Biochemist: The starting design is a nanobody against an HPt domain-containing protein from an unclassified Bradyrhizobium.

The target sequence is: MFRSDDGAVKHISESYRHLHGICGIGPTVGFSATGEAAHFAEATLMQAHHESRGLTEEEALSLKKALEHLRVVATSELRLMYQRGG

The nanobody sequence is: QVQLQESGGGLVQAGGSLRLSCAASAALSNLEYVGWYRQAPGKERAAAAAAFVDGYIFAADSVKGRFTISRDNAKNTVYLQMNSLKPEDTAVYYCAARELLPGGEKYWGQGTQVTVSS

Here is the predicted structure of the unmutated complex.
């Protein structure tokens, strides 16, 4: 059994909060695709966050894939911002 | 402009299955993702599942293990296989897609009703 310790629960809650912030702010500053990608990543944490527990192996794999996707989208959208700004 | 056409909705008994289809007017390789949102009576529209161009698959916790999303690039179509349906899956299901950057626009289908009776 497990090991949902206080450290793991705190990390999940912090990650959820940061992703939630990106989801909310992104569209208002021209990063709509990044905001949506953060929303999908946030959703992978939602059940563990609400249950105050660490991630299952399946949830961790899903989060890893969601974060890899978010990185790709954010990098592309940032590059477009520099092109438009520059 | 991307057009999305859903089909496959209907009435089904709890425990049953349905397969939704979403045909896109653009090649799937030009879309960041194609997926399904759903809106149950009195609720906000929420993402159910999405298939991303890079192979990432999203599925909401409420549908994991029951819904499977897949792509047919040759037909520009994304499928949602819905198994073990429950009355709470009753909703209008909307196909949605986002263009790859730099376009980045999001498009919606017209919606297809899924009704699961107990």
């Amino acid at each position: 059994m497990f090991r949902s310790d206080d450290g793991a629960v705190k990390h999940i809650s912090e990650s959820y909060r940061h992703l939630h912030g990106i989801c909310g702010i992104g569209p208002t500053v021209g990063f709509s695709a990044t905001g949506e990608a953060a929303h999908f990543a946030e959703a992978t944490l939602m059940q563990a966050h609400h249950e105050s527990r660490g991630l299952t192996e399946e949830e961790a794999l899903s989060l890893k894939k969601a974060l890899e996707h978010l990185r790709v989208v954010a990098t592309s959208e940032l590059r477009l911002m520099y092109q438009r700004g520059g | 402009q991307v057009q999305l056409q859903e089909s496959g909705g209907g009435l089904v008994q709890a425990g049953g299955s349905l397969r939704l289809s979403c045909a896109a007017s653009a090649a799937l390789s030009n879309l960041e993702y194609v997926g399904w949102y759903r809106q149950a009576p009195g609720k906000e529209r929420a993402a159910a599942a999405a298939a991303f161009v890079d192979g990432y698959i999203f599925a909401a916790d409420s549908v994991k293990g029951r819904f499977t999303i897949s792509r047919d690039n040759a037909k520009n179509t994304v499928y949602l296989q819905m198994n073990s349906l429950k009355p709470e899956d009753t909703a209008v299901y909307y196909c949605a897609a986002r263009e790859l950057l730099p376009g980045g626009e999001k498009y919606w289908g017209q919606g297809t009703q899924v009704t699961v009776s107990s």

How does it sit on the target?

Structural biologist: Every structure here is predicted, and every verdict on binding is computed from those structures rather than measured. Numbering runs sequentially along each chain, with no antibody scheme.

The binder lies against a helical surface. Its Tyr33 in CDR1 and framework Tyr37 hydrogen-bond to target Glu36, which also forms salt bridges with Arg98 and Lys106 in CDR3. The binder's Tyr33, Ala50, Phe52 and Phe58 gather around target Phe40, while its Glu32 and Asp54 hydrogen-bond to target His69. This is our first template, meaning the best design so far, on which each step builds.

Biochemist: What does R98L+G103Y, in CDR3, do?

Structural biologist: Predicted binding is weaker. Leu98 lies against target Ala33 and Glu36 but cannot make arginine's salt bridge, and Tyr103 finds no steady partner. The binder's Tyr37 also switches its hydrogen bond from target Glu36 to His39. The effects of the two changes cannot be separated.

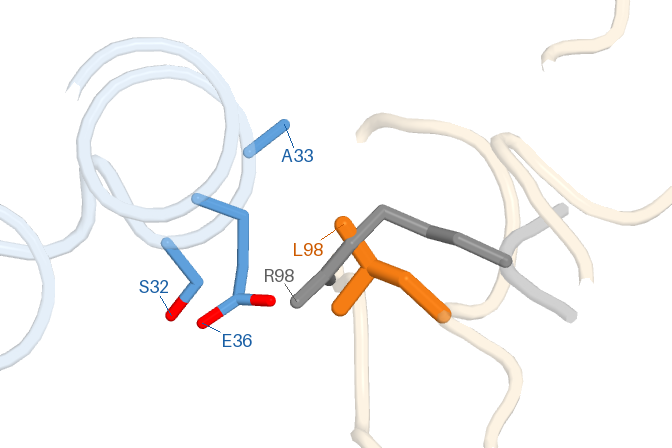
R98L near target Ser32, Ala33 and Glu36, with the old side chain gray, the new one orange and target residues blue. Each close-up shows one of several predicted models, with close polar atoms joined by dashes; the text follows the consensus of the predictions, so the two can differ.

Biochemist: And Y33P+F58Y?

Structural biologist: That gives much weaker predicted binding, with no reliable placement of the binder. Proline has neither the ring that meets target Phe40 nor the hydroxyl that bonds to target Glu36. That may matter more than adding a hydroxyl at binder position 58.

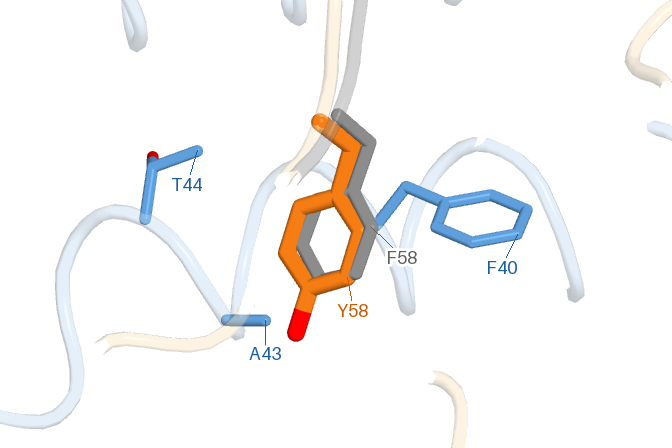
F58Y laid onto the template's pose, beside target Phe40, Ala43 and Thr44.

Biochemist: How does Y33F+P102H fare?

Structural biologist: Again predicted binding is much weaker, and the new contacts are uncertain. Phe33 keeps the ring but cannot hydrogen-bond to target Glu36, while histidine replaces a CDR3 proline resting on target Leu80. Either loss could contribute.

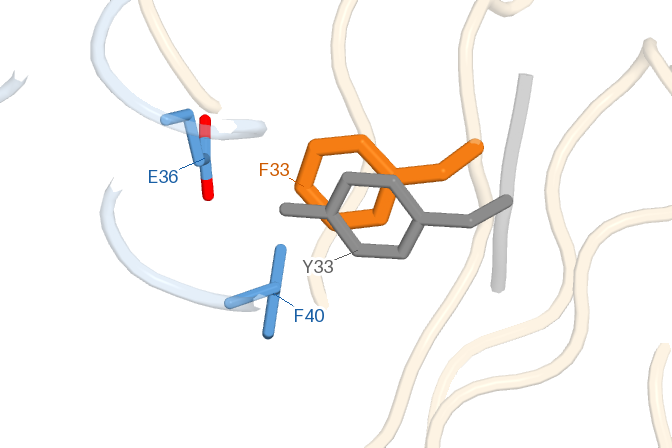
Y33F with target Glu36 and Phe40.

Biochemist: What about F52W+R98L?

Structural biologist: Predicted binding is stronger, and both changes enter the template. In CDR2, Phe52 touches target Phe40 and His69; the larger Trp52 keeps both and reaches target Glu36, Ala37 and Val73. Leu98 trades the salt bridge for packing against target Ser32, Ala33 and Glu36. The binder's Glu32 moves from target His69 to Ala33, and its Tyr37 from target Glu36 to His39. The broad indole ring plausibly drives the gain, though this step does not isolate it.

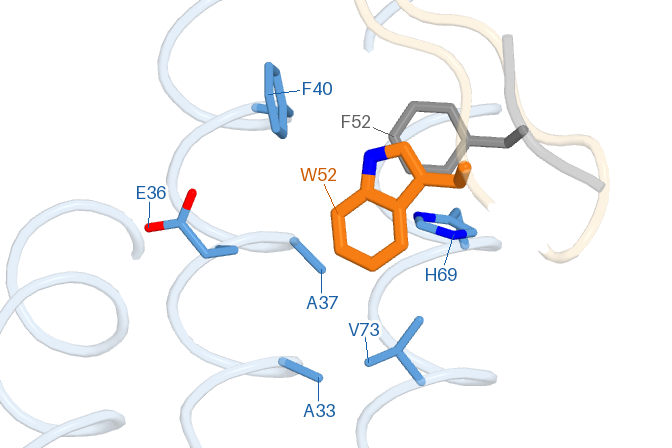
F52W among target Ala33, Glu36, Ala37, Phe40, His69 and Val73.

Biochemist: What follows from F58M+K106R?

Structural biologist: Much weaker predicted binding. The template's Phe58 covers target Phe40, Ala43 and Thr44, whereas methionine reaches only Phe40. Arg106 preserves lysine's salt bridge to target Glu36, so I suspect the loss of the flat ring.

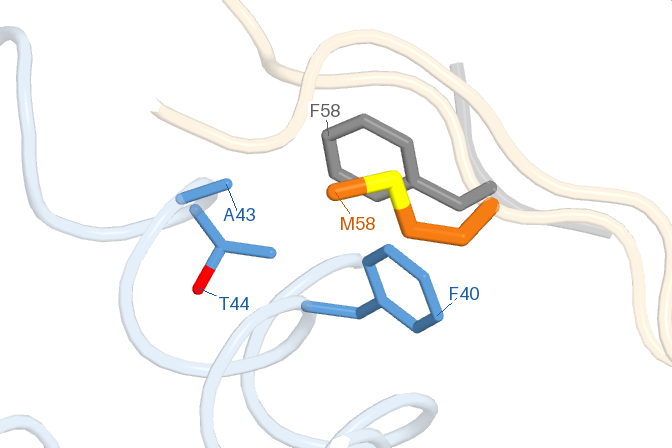
F58M beside target Phe40, Ala43 and Thr44.

Biochemist: Suppose the step is S29F+F58Y?

Structural biologist: Predicted binding is about the same, so the template stays. Tyr58 covers the same three target residues as phenylalanine, suggesting there is room for its hydroxyl. CDR1 position 29 makes no lasting contact with either side chain.

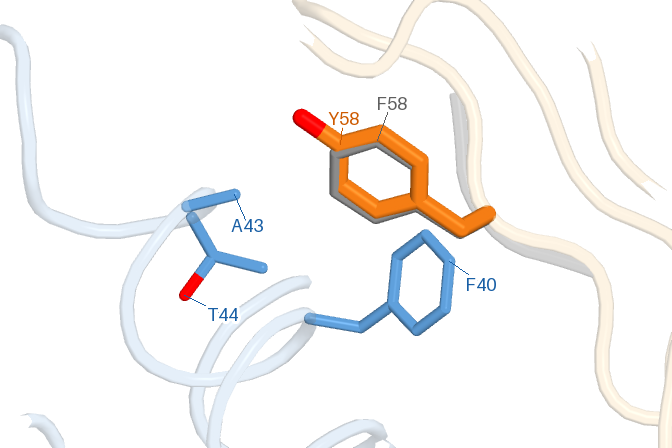
F58Y beside target Phe40, Ala43 and Thr44.

Biochemist: What happens with E32L+D54R?

Structural biologist: Binding is predicted to be far weaker, and no dependable arrangement emerges. In the template, Glu32 touches target Ala33 and Asp54 hydrogen-bonds to target His69. A long, positive arginine may be a poor substitute for that short acceptor, but both acids disappear together.

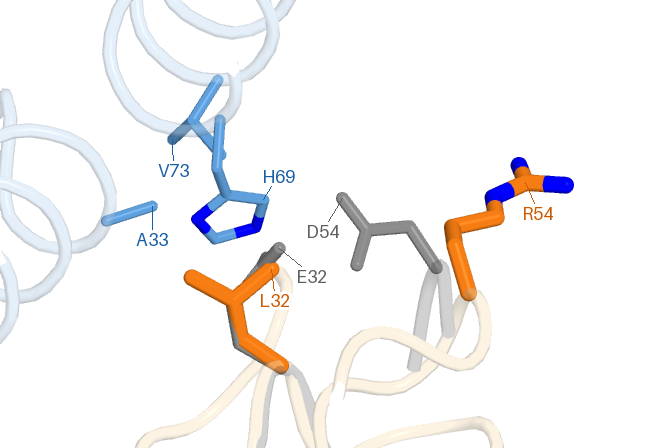
D54R and E32L laid onto the template's pose, near target Ala33, His69 and Val73.

Biochemist: And with Y33E+W52A?

Structural biologist: Predicted binding is much weaker, with the binder's position unresolved. Two rings that meet target Phe40 are gone. Alanine cannot span tryptophan's patch, and Glu33 would probably bring a negative charge close to target Glu36.

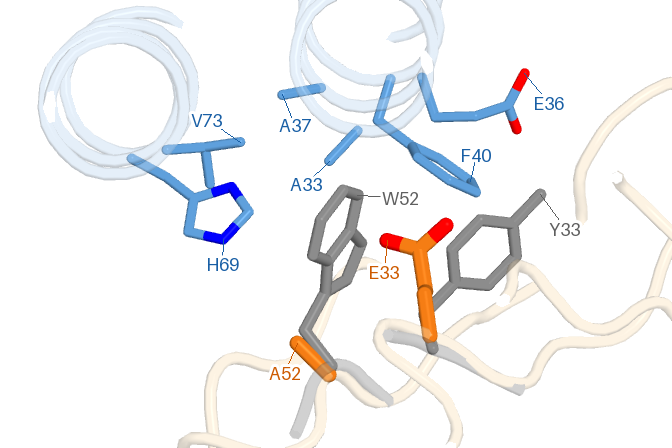
W52A and Y33E laid onto the template's pose, with target Glu36, Phe40, His69 and their neighbours.

Biochemist: How about Y33H+D54Q+G104H+K106Q?

Structural biologist: This too has far weaker predicted binding and no trustworthy placement. It alters four polar links at once: the hydrogen bonds from binder Tyr33, Asp54 and the Gly104 backbone to target Glu36, His69 and Ser32 respectively, and binder Lys106's salt bridge. No single change can take the blame.

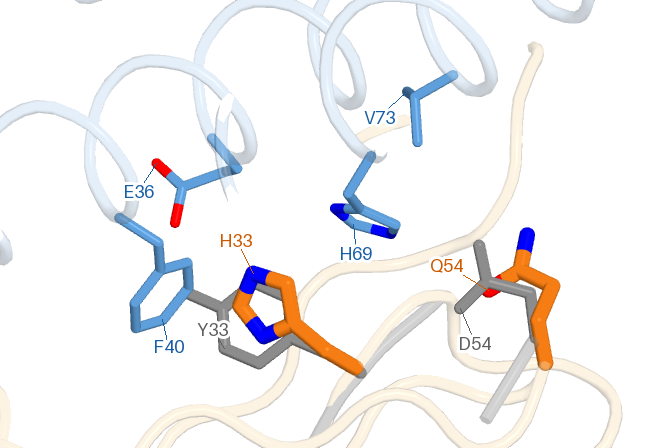
Y33H and D54Q laid onto the template's pose, near target Glu36, Phe40, His69 and Val73.

Biochemist: Where does F58L+L98F lead?

Structural biologist: To much weaker predicted binding, without a clear structure of the complex. Leu58 gives up the ring beside target Phe40, and Phe98 may be too bulky where leucine fits against target Ser32, Ala33 and Glu36. Both are inferences from the template.

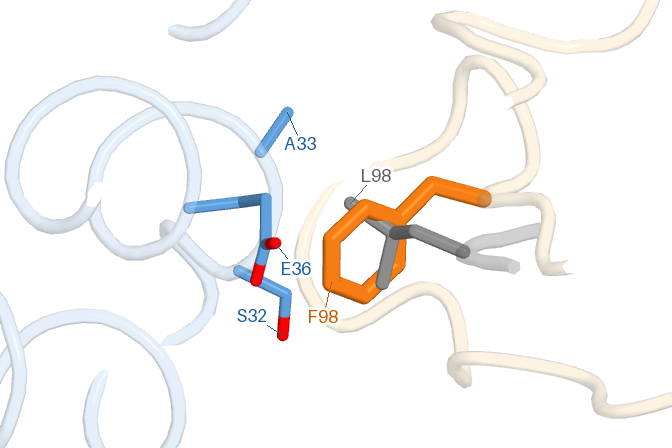
L98F with target Ser32, Ala33 and Glu36.

Biochemist: What does E32Q+A50I give?

Structural biologist: Predicted binding is weaker. Gln32 still touches target Ala33, and Ile50 in CDR2 still touches target Phe40. However, binder Tyr33 loses its packing on that phenylalanine, and binder Tyr37 loses target His39. The branched isoleucine may crowd its neighbours where alanine leaves room.

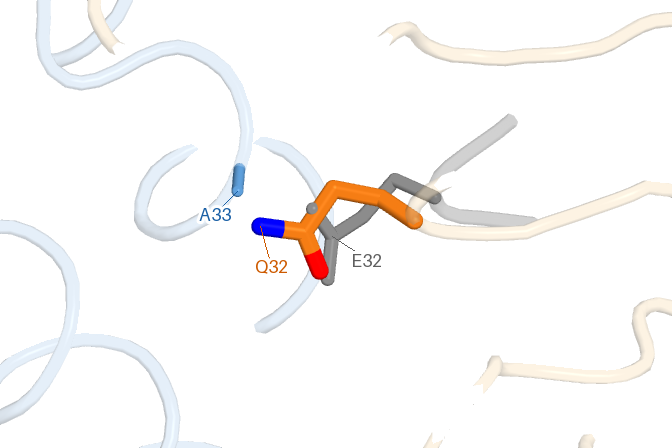
E32Q beside target Ala33.

Biochemist: And W52F+F58Y?

Structural biologist: The pair makes predicted binding weaker. Phe52 retains target Phe40 and His69 but loses Glu36, Ala37 and Val73. Tyr58 keeps its position's contacts and appears harmless in the S29F+F58Y step, so the evidence points to the smaller ring at 52.

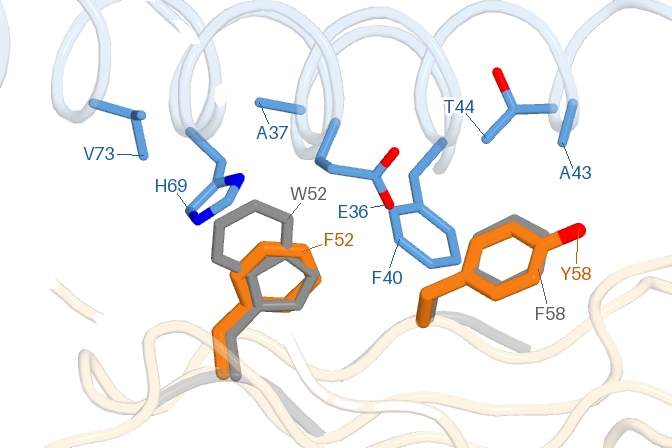
W52F and F58Y with target Glu36, Ala37, Phe40, Ala43, Thr44, His69 and Val73.

Biochemist: How does F58W+G104S compare?

Structural biologist: Its predicted binding is much weaker. Trp58 touches target Phe40 and Ala43 but misses Thr44, while Ser104 keeps the backbone hydrogen bond to target Ser32. The binder's Glu32 and Tyr37 lose target Ala33 and His39 respectively, suggesting a wider shift that either change could cause.

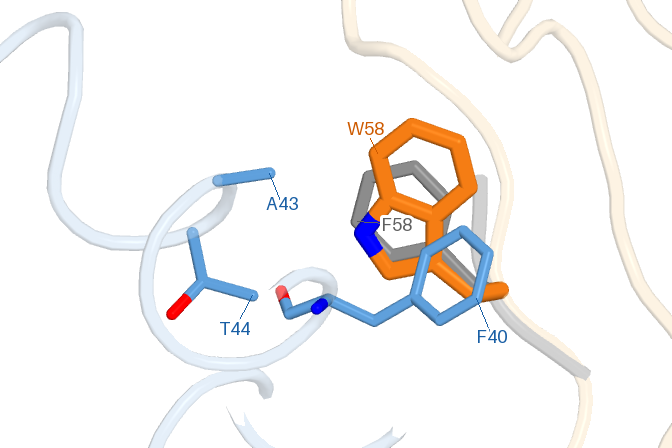
F58W beside target Phe40, Ala43 and Thr44.

Biochemist: What about E32Q+W52F+L100N+L101R?

Structural biologist: Predicted binding comes out weaker. Gln32 stays on target Ala33, and CDR3 positions 100 and 101 have no steady contact in either the template or the variant. The visible loss is again the reduced reach of Phe52, which supports a preference for tryptophan.

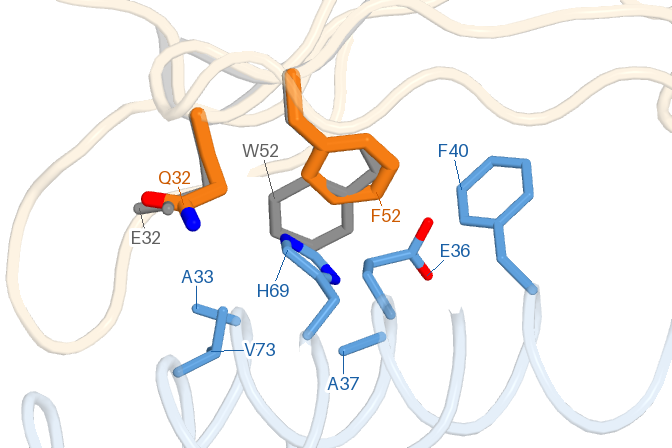
W52F and E32Q with target Ala33, Glu36, Ala37, Phe40, His69 and Val73.

Biochemist: And E32M+F58W+L101R+G103Y?

Structural biologist: Predicted binding is stronger, and all four join the template. Met32 keeps the contact with target Ala33, and Arg101 only grazes target Ser32. Trp58 rests on target Phe40 and Ala43, with hydrogen bonds to Thr44 and the Phe40 backbone that a phenylalanine ring cannot make. Where Gly103 offers a backbone bond to target Gly30, Tyr103 lies across target Thr28, Val29 and Gly30, and binder Pro102 gains backbone bonds to target Phe31 and Ser32. Three of these changes also occur in steps with weaker predicted binding, so the credit belongs to the combination.

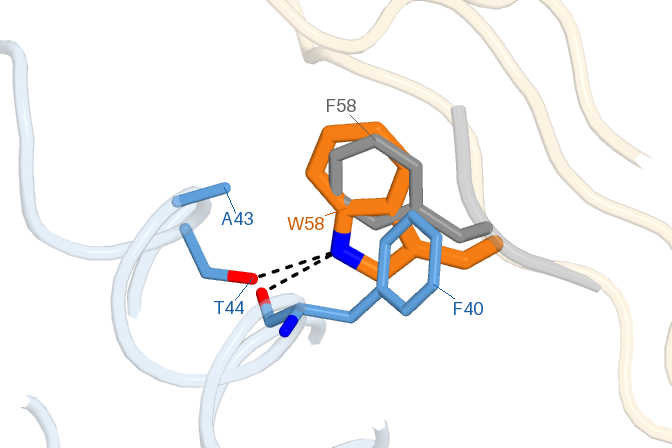
F58W with target Phe40, Ala43 and Thr44.

Biochemist: What does L100N+P102L do?

Structural biologist: It gives stronger predicted binding, and both changes carry forward. Leu102 exchanges proline's backbone bonds for packing against target Phe31, Glu77, Leu80 and Met81, a largely hydrophobic patch that suits leucine. Binder Tyr103 also gains a backbone bond to target Gly30. Position 100 has no steady contact before or after, making Leu102 the likelier contributor.

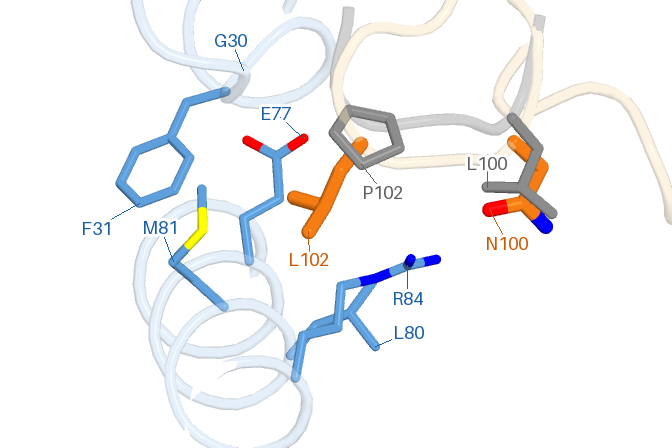
P102L and L100N with target Gly30, Phe31, Glu77, Leu80, Met81 and Arg84.

Biochemist: How does M32L+A50F+Y56F+L102F fare?

Structural biologist: Predicted binding is far weaker, and the model cannot place the binder reliably. Phenylalanine might overfill alanine's space beside target Phe40, or leucine's beside target Leu80. The changes at binder positions 32 and 56 could also disturb contacts with target Ala33, Lys65 and His69, so the cause stays open.

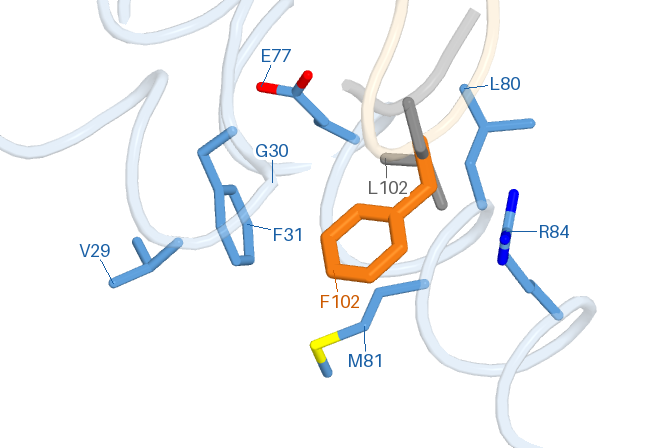
L102F with target Val29, Gly30, Phe31, Glu77, Leu80, Met81 and Arg84.

Biochemist: What comes of Y33N+G104R?

Structural biologist: Much weaker predicted binding. The short Asn33 scarcely reaches target Glu36 and Phe40, and Arg104 merely brushes target Ser32, without glycine's backbone bond. Binder Leu102, Tyr103 and Lys106 each lose a contact too, as though CDR3 is displaced.

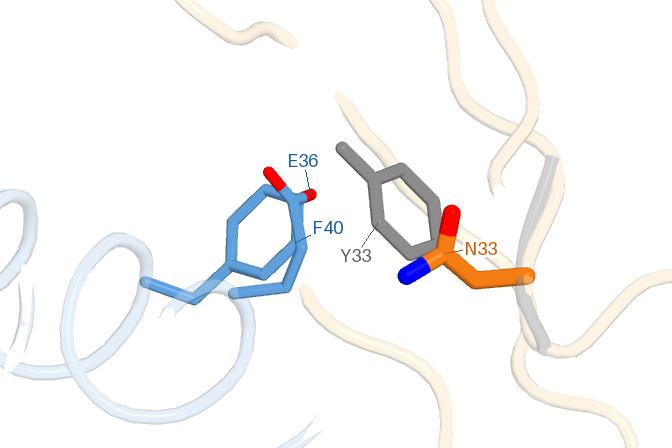
Y33N with target Glu36 and Phe40.

Biochemist: And Y33F+W52T+D54E+L98W?

Structural biologist: Binding is predicted to be much weaker, with no convincing placement. The binder loses the hydroxyl that bonds to target Glu36 and the broad ring at 52. It also lengthens the acid facing target His69 and adds bulk beside target Ala33. Any of these could hurt.

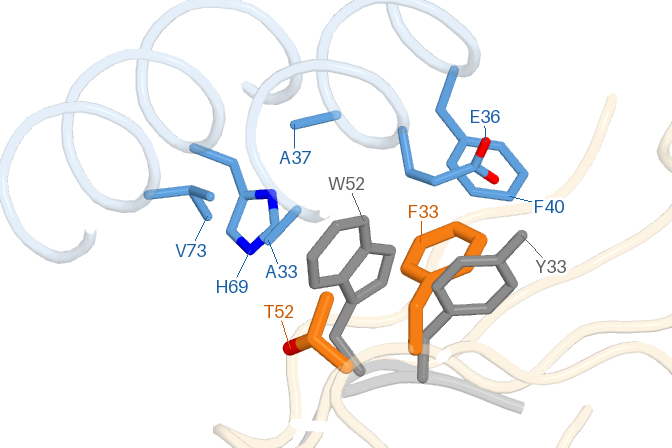
W52T and Y33F laid onto the template's pose, with target Glu36, Phe40, His69 and their neighbours.

Biochemist: Which design is best overall?

Structural biologist: The template reached with L100N+P102L. Relative to the start it carries E32M+F52W+F58W+R98L+L100N+L101R+P102L+G103Y. Its predicted binding is much stronger than the starting design's, and its interface is modelled with confidence.

Its sequence is: QVQLQESGGGLVQAGGSLRLSCAASAALSNLMYVGWYRQAPGKERAAAAAAWVDGYIWAADSVKGRFTISRDNAKNTVYLQMNSLKPEDTAVYYCAALENRLYGEKYWGQGTQVTVSS

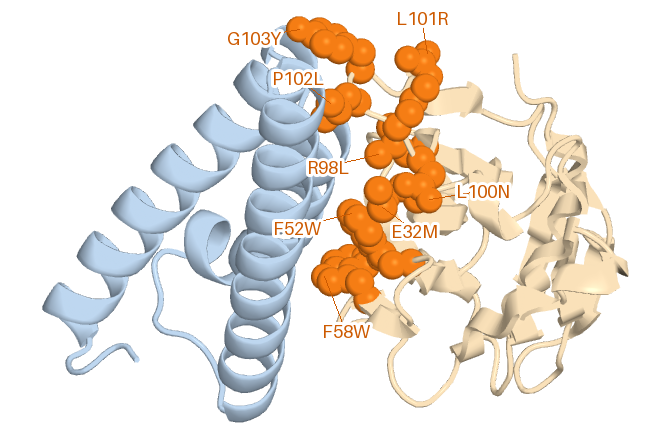
The whole final complex, with the target pale blue, the binder pale orange and side chains that differ from the start as orange spheres.

Biochemist: So what does this target want from a binder?

Structural biologist: The predictions favor an aromatic cluster around target Phe40. On the binder, that means tyrosine at 33, which also bonds to target Glu36, tryptophan at 52 for its reach, and an aromatic ring at 58, where tryptophan's value depends on the accompanying changes. Around that core, the best design keeps polar links from binder Tyr37, Asp54 and Lys106 to target His39, His69 and Glu36 respectively. In CDR3, the favored combination has Leu98 against target Ala33, Leu102 on the hydrophobic patch around target Leu80, Tyr103 over target Val29 and Gly30, and glycine at 104.

The predictions argue against replacing binder Tyr33, Asp54 or Gly104, shrinking Trp52, removing the ring at 58, enlarging Ala50 or putting an aromatic residue at 98. Each of those warnings rests on changes made in combination, so it is a guide to what this surface seems to prefer.